How does a binder cover a surface where oily side chains lie among glutamines, lysines and exposed backbone? Burying hydrocarbon is generally favorable, but each polar group stripped of water needs a new partner. That is the problem at this site on antibiotic biosynthesis monooxygenase from Gammaproteobacteria, and the binder facing it is a nanobody. Every structure and effect on binding here is a computer model's presumably reasonable guess, and none is measured.

The target sequence is: MIVIIATMKVKEGSGPEFESVMSELADAVRKDEPGNIQYTINLTSDGDYVILEKYKDQAAVQAHQKATHFKTSFPKLSQHLDGPPKIQFLKEVY

The starting nanobody is: QVQLVESGGGLVQPGGSLRLSCAASGFTSGIYLSSWVRQAPGEGFEWVSSIMYGGYTFDGDSAKGRFTTSRDDAKNTLYLQMSNLQPEDTGVYYCATLTRLSRTTGERSWGQGTQVTVSS

Modelled complex:
């Protein structure tokens, strides 16, 4: 199992639109990516968005990165970012 | 360990164009995210743009519509194509990389920077 934590700062005022686009993407990931185990959108107390992702293996991660729904959503998401994403890759141990 | 060398900066007139390069060497196989940042004289660092695995780009406000980030995986080189440059784009431009197997916060490698000066 591969766990990904993606932390994103979003521009002031962009939260509702970012959440709308991210929700559509998350629905598509859950529906169309059989190797995806979890794809949740979370908000920290500081107002940052944290996407918690879990995949069966590396091939499932690559399928996510190449997916049409990711490609089409990405430009809509990127315009709301207030900095580069912070990304962590974790191996699930239990 | 990834080593980064920026190049392609210089003096250009307002409205001009430059292409910056960031050549990566050493242990490059795990590079996941690469970024351009800049520092104007007397200012902090400003995020310009990023490119991740698969060619997806994230642009800061200063880059939108004017700058294009790309990479050549065969050469391990990151590019920043800048157009319609203005005096406010003056600064030292750095590239940074994040490897896929970084620990919790990710280790970034930085280059030495390349100077861009936009002046009439």
């Amino acid at each position: 199992m591969i766990v990904i934590i993606a932390t994103m700062k979003v521009k002031e005022g962009s939260g509702p639109e970012f959440e709308s686009v991210m929700s559509e993407l998350a629905d598509a990931v859950r529906k169309d990516e059989p190797g995806n185990i979890q794809y949740t959108i979370n908000l920290t107390s500081d107002g940052d968005y944290v996407i918690l992702e879990k995949y069966k293996d590396q091939a499932a991660v690559q399928a996510h990165q190449k997916a049409t729904h990711f490609k089409t959503s990405f430009p809509k998401l990127s315009q709301h970012l207030d900095g580069p994403p912070k990304i962590q890759f974790l191996k699930e141990v239990y | 360990q990834v080593q980064l060398v920026e190049s392609g900066g210089g003096l250009v007139q307002p409205g001009g164009s430059l292409r910056l390069s960031c050549a990566a060497s050493g242990f490059t196989s795990g590079i996941y995210l690469s970024s351009w940042v800049r520092q104007a004289p007397g200012e902090g660092f400003e995020w310009v743009s990023s490119i991740m695995y698969g060619g997806y780009t994230f642009d800061g406000d200063s880059a939108k519509g004017r700058f294009t980030t790309s990479r050549d995986d065969a050469k391990n080189t990151l590019y920043l194509q800048m157009s319609n440059l203005q005096p406010e784009d003056t600064g030292v431009y750095y590239c940074a990389t994040l490897t896929r197997l970084s620990r919790t916060t990710g280790e970034r490698s930085w280059g030495q920077g390349t100077q861009v000066t936009v002046s009439s």

Numbering runs sequentially along each chain, without an antibody scheme. All substitutions are in the binder, and each candidate is compared with its parent, the best design so far.

In what direction, if any, would L33R in CDR1 and Y56L in CDR2 move binding? The starting design has no reliable placement on the target, so neither old residue has known contacts. The prediction is downward. Adding a charge and removing an aromatic ring leaves the placement just as uncertain, and neither change is kept.

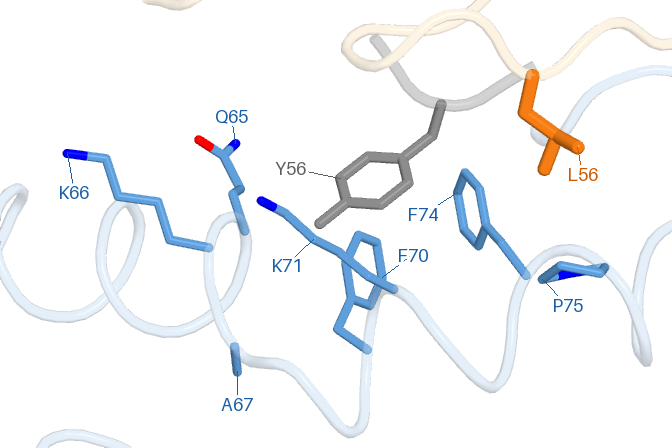
Y56L is shown near target F70, K71 and F74, with the old side chain gray, the new one orange and target residues blue. Each close-up shows one of several predicted models, with close polar atoms joined by dashes; a bond that most other predictions lack is treated as absent in the text.

Should I worry that M52Y, at a CDR2 methionine with no assigned partners, might wreck binding? Yes, binding is predicted to worsen. Tyrosine is bulkier and stiffer than methionine, but without a trustworthy pose there are no contacts to explain the loss.

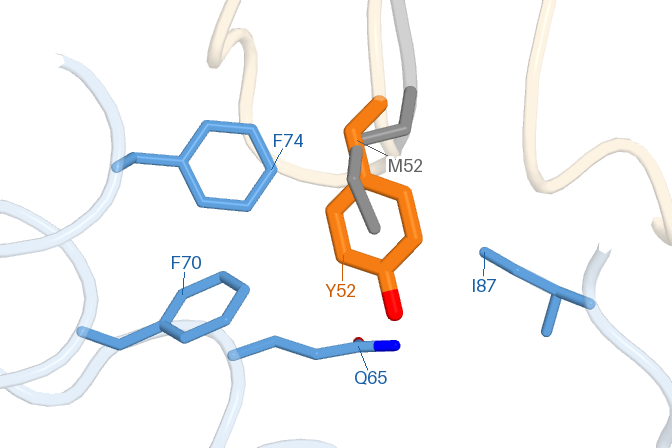
M52Y is shown with target Q65, F70, F74 and I87.

Does T57W, at a CDR2 threonine whose contacts are also unknown, do anything to binding at all? Yes, it weakens predicted binding. Tryptophan offers plenty of surface to bury, yet the nanobody still finds no definite place to sit.

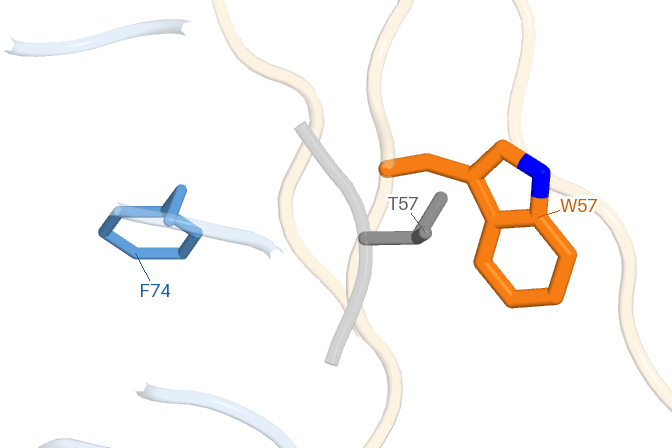
T57W is shown with target F74.

Which way would S50E move binding, given a CDR2 serine that cannot yet be placed against the target? Downward, by the prediction. A small hydroxyl gives way to a longer, negatively charged side chain, and the unresolved pose leaves the cause open.

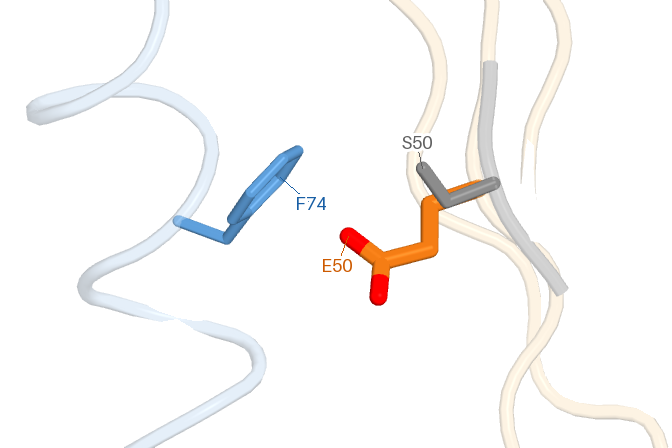
S50E is shown with target F74, the parent overlaid on the candidate's pose.

Is there reason to fear Y56K in CDR2 together with R100K in CDR3, where neither old residue has established partners? Yes, binding is expected to worsen. One substitution trades a ring for a positive charge, and the other keeps its charge with fewer hydrogen-bond donors. No dependable pose emerges, and their effects cannot be separated.

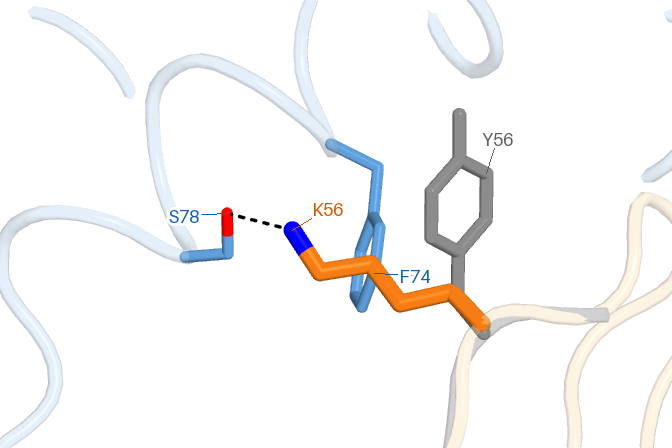
Y56K is shown with target F74 and S78, the parent overlaid on the candidate's pose.

Does anything happen when T57W is paired with T104H in CDR3, replacing two threonines of unknown contacts? Yes, computed binding weakens, and the placement stays uncertain. T57W has now lost ground both alone and in company.

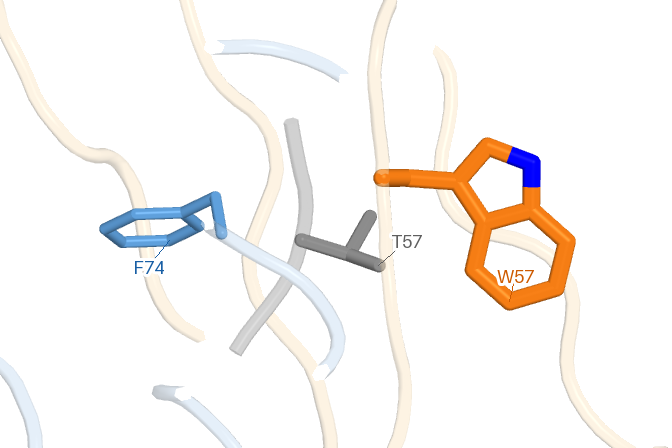
T57W, from the pair with T104H, is shown with target F74.

Where would M52F take binding, with the methionine's partners still undefined? Downward in the model, again without a settled pose. Phenylalanine is tyrosine minus the hydroxyl, so that group alone is unlikely to explain the earlier M52Y result. The starting design remains the parent.

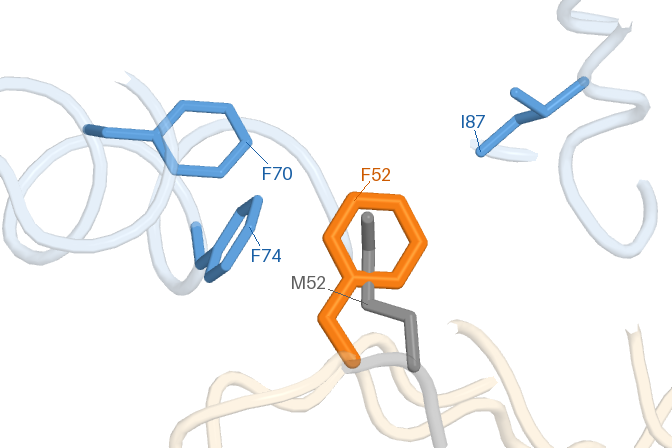
M52F is shown with target F70, F74 and I87.

Should I be uneasy about R103E, which reverses the charge of a CDR3 arginine with no assigned contacts? No, it is predicted to enhance binding greatly. The nanobody now takes a definite pose, with its E103 against target I2 and Q58. No salt bridge appears, so removing the long, positive arginine may matter as much as adding glutamate. This candidate becomes the parent.

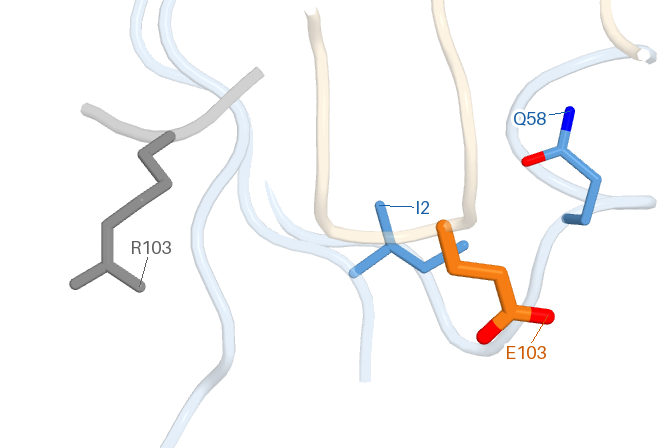
R103E is shown with target I2 and Q58, the earlier binder overlaid on the candidate's pose.

Does Y32M make any difference, when this CDR1 tyrosine rests on target I87 and F89? Yes, it sharply weakens predicted binding, and the pose becomes uncertain again. Methionine is hydrophobic too, but its flexible chain probably cannot replace a flat ring across these strand residues. The binder keeps Y32.

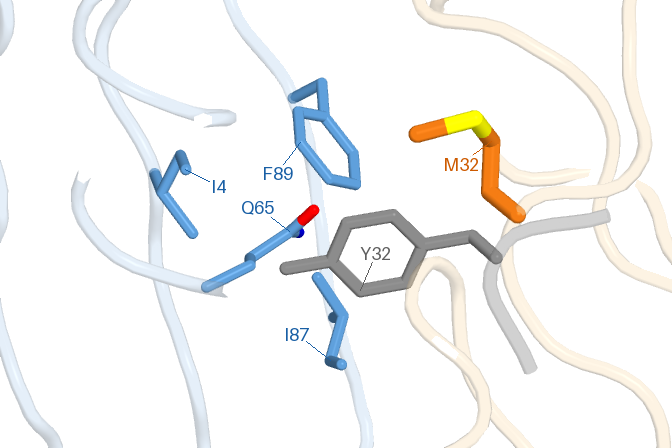
Y32M is shown with target I4, Q65, I87 and F89.

In what direction would E103Y move binding, replacing the glutamate beside target I2 and Q58? The prediction is downward, so glutamate stays. The tyrosine lies against target F89, L90 and K91 instead, and binder L101 meets target Q58. Meanwhile binder R100 loses its hydrogen bond to target Q58 and its contact with target F89, and binder Y53 leaves target F70. The ring seems to win its new partners at the expense of the wider interface.

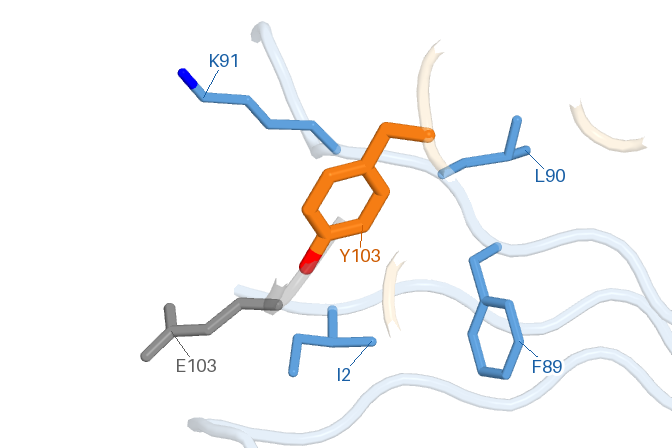
E103Y is shown with target I2, F89, L90 and K91, the parent overlaid on the candidate's pose.

Might R100L damage binding, since this CDR3 arginine hydrogen-bonds to target Q58 and leans on target F89? No, predicted binding improves. Leucine nestles against target I2, V61 and F89, with a backbone hydrogen bond to target Q58. A branched hydrocarbon plausibly suits this oily cluster better than a charged group does. Elsewhere, binder S50, M52 and Y56 gain target P84, P85 and P75 respectively, while binder L33 leaves target P85 and binder W47 leaves target D82 and G83. R100L is carried forward.

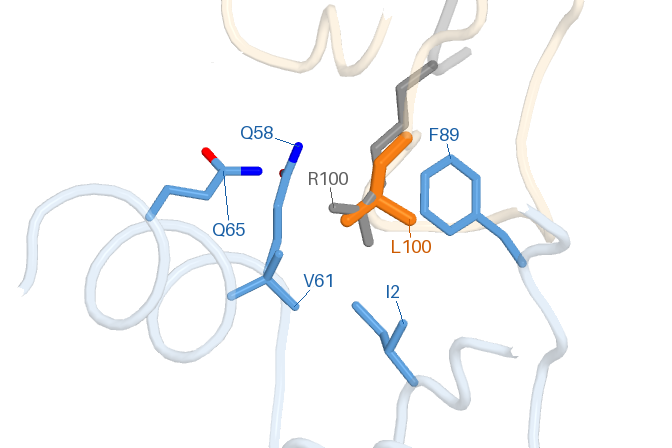
R100L is shown with target I2, Q58, V61 and F89.

Does Y32R affect binding, again replacing the ring on target I87 and F89? Yes, modelled binding falls steeply, and no reliable pose remains. A charge is probably unwelcome on this hydrophobic surface, but neutral methionine also fares badly, so losing the tyrosine is the likelier common cause. The parent is unchanged.

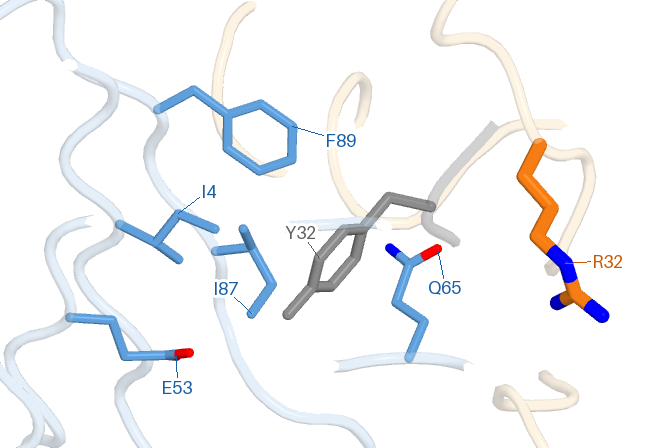
Y32R is shown with target E53, Q65, I87 and F89, the candidate overlaid on the parent's pose.

Which way would L98I and T105W push binding? In CDR3, the leucine covers target I87 and F89, and the threonine meets target K91. The prediction is far downward. Isoleucine retains only target F89, while tryptophan loses target K91 and merely grazes that same phenylalanine. Branching nearer the backbone may spoil the fit at binder position 98, or tryptophan may be too bulky at 105. Neither is tested alone, and neither is kept.

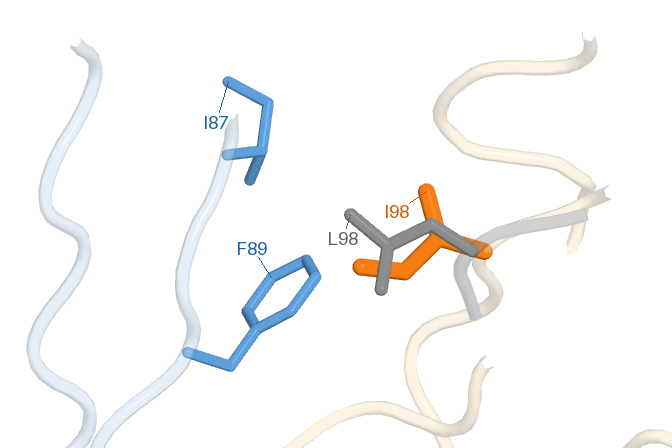
L98I is shown with target I87 and F89.

Should M52Y with T104G worry me? The methionine lies on target F74 and P85, and the threonine has no lasting contact. No, binding is expected to improve, and both are carried forward. Tyrosine keeps only target F74, while glycine brushes target I2, F89, L90 and K91.

In CDR1, binder S29 gains a backbone hydrogen bond to target Q62, and binder Y32 gains one to target Q65 along with contact to target V61. Binder S50, Y53 and Y56 lose target P84, F70 and P75 respectively. Glycine's flexibility may let the nanobody settle differently, but the credit belongs to the pair, because the earlier loss with M52Y alone comes from a different parent.

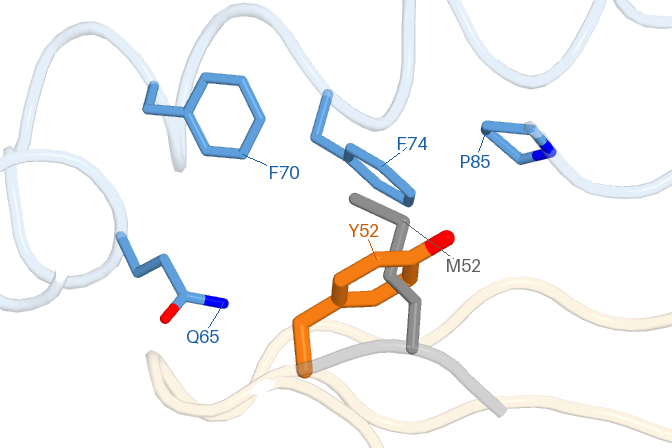
M52Y is shown with target Q65, F70, F74 and P85.

Do L33R and F58L do anything to binding? The CDR1 leucine only skims target I87, while the CDR2 phenylalanine spreads over target S78, L81, G83, P84 and P85. Yes, they strengthen predicted binding, and both are kept. Arginine hydrogen-bonds to the backbone of target P85, and the new leucine fits against target F74, S78, L81 and P84. The gain could come from satisfying a backbone carbonyl, from closer hydrophobic packing, or both. L33R also appears in an earlier losing pair, so its value may depend on its surroundings.

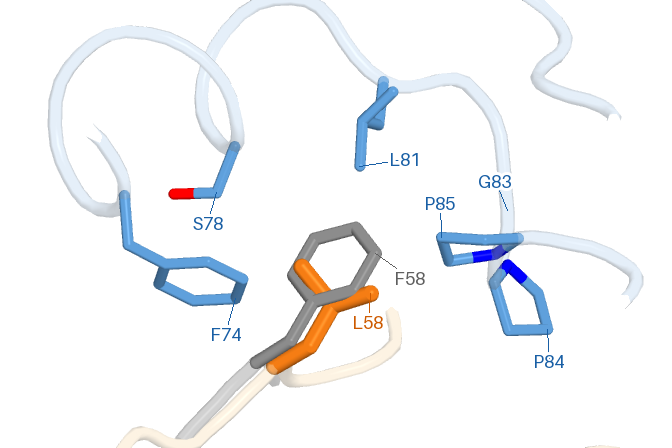
F58L is shown with target F74, S78, L81 and P84.

In what direction would T57I and T105K move binding? The first threonine lightly touches target F74, and the second grazes target F89 and K91. Steeply downward, the model predicts, and the pose is no longer dependable. Repulsion between the new lysine and target K91 is a plausible cause, though there are no contacts to confirm it. The parent stands.

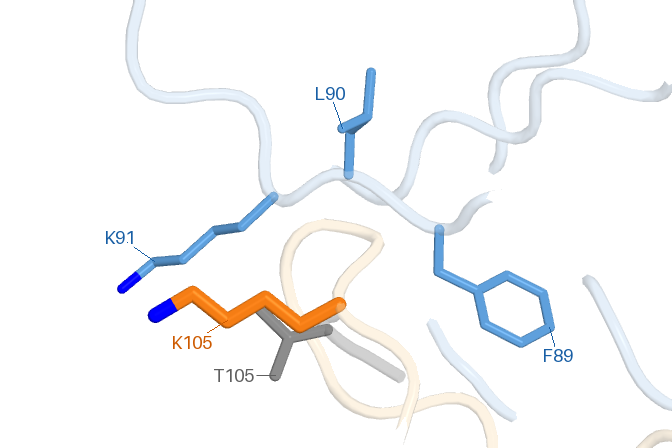
T105K is shown with target F89, L90 and K91, the candidate overlaid on the parent's pose.

Could T57I with S102G spoil binding, when the threonine just reaches target F74 and the CDR3 serine just reaches target Q58? No, predicted binding seems about the same, and the parent is retained. Each new residue keeps the same faint contact, as might be expected at the rim of an interface. This tolerance of T57I points toward T105K as the previous candidate's problem, without proving it.

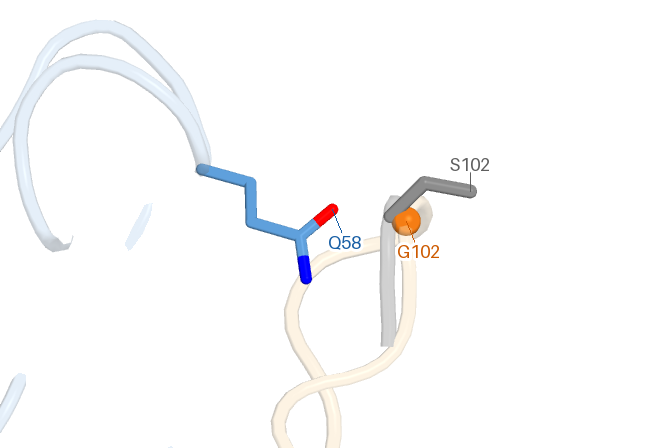
S102G is shown with target Q58.

Do G54Q and Y56W change binding at all? In CDR2, the glycine skims target Q65 and K66, and the tyrosine rests on target F70 and F74. Yes, they greatly weaken computed binding. Glutamine presses against target K66, and tryptophan spans target Q65, F70, K71 and F74, but binder S29 loses its backbone hydrogen bond to target Q62. The added bulk may nudge CDR1 out of position, so touching more of the target need not mean fitting it better. Both substitutions are dropped.

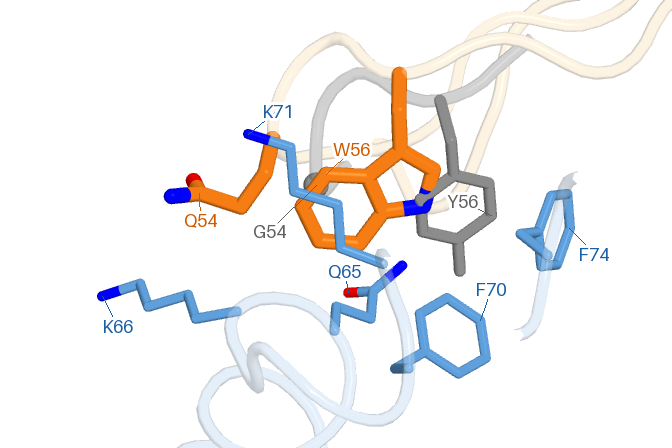
G54Q and Y56W are shown with target Q65, K66, F70, K71 and F74.

Which design comes out best overall? It is the one carrying L33R, M52Y, F58L, R100L, R103E and T104G, which has a confidently modelled interface and is predicted to bind far better than the start.

Its sequence is: QVQLVESGGGLVQPGGSLRLSCAASGFTSGIYRSSWVRQAPGEGFEWVSSIYYGGYTLDGDSAKGRFTTSRDDAKNTLYLQMSNLQPEDTGVYYCATLTLLSEGTGERSWGQGTQVTVSS

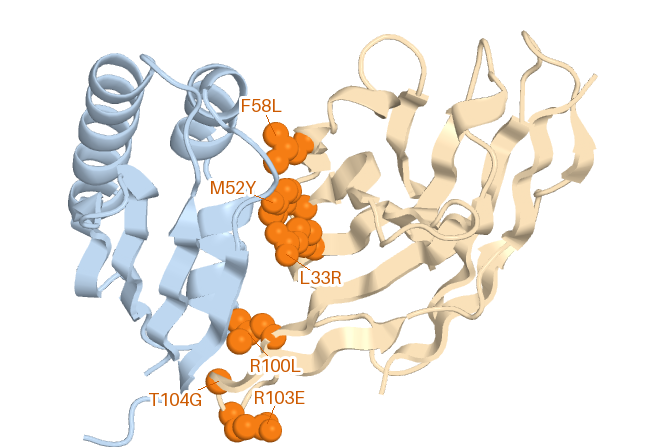
The whole complex is shown with the target pale blue, the binder pale orange and the side chains that differ from the start as orange spheres.

So what does this target want from a binder? The predictions favor hydrophobic cover for its strands: tyrosine at binder position 32 and leucine at 98 over target I87 and F89, and leucine at binder position 100 against target I2, V61 and F89. A second patch pairs binder Y56 with target F70 and F74, binder L58 with target F74, S78, L81 and P84, and the binder's framework W47 with target G83 and P84. Binder Y53 lies along target Q62, Q65 and K66.

The favored hydrogen bonds rely on backbone. Binder S29, Y32 and L100 make backbone bonds to target Q62, Q65 and Q58 respectively, while binder R33 and R108 reach the backbone of target P85 and I87. Glutamate is preferred to arginine or tyrosine at binder position 103, although it is not among the main contacts in the end. Binder K64 sits near the like charge of target K11, a possible liability left untested.

The predictions argue most directly against replacing binder Y32 with methionine or arginine. Less certainly, because the evidence comes from pairs, they discourage isoleucine at binder position 98, bulk or positive charge at 105, and enlarging 54 and 56 together.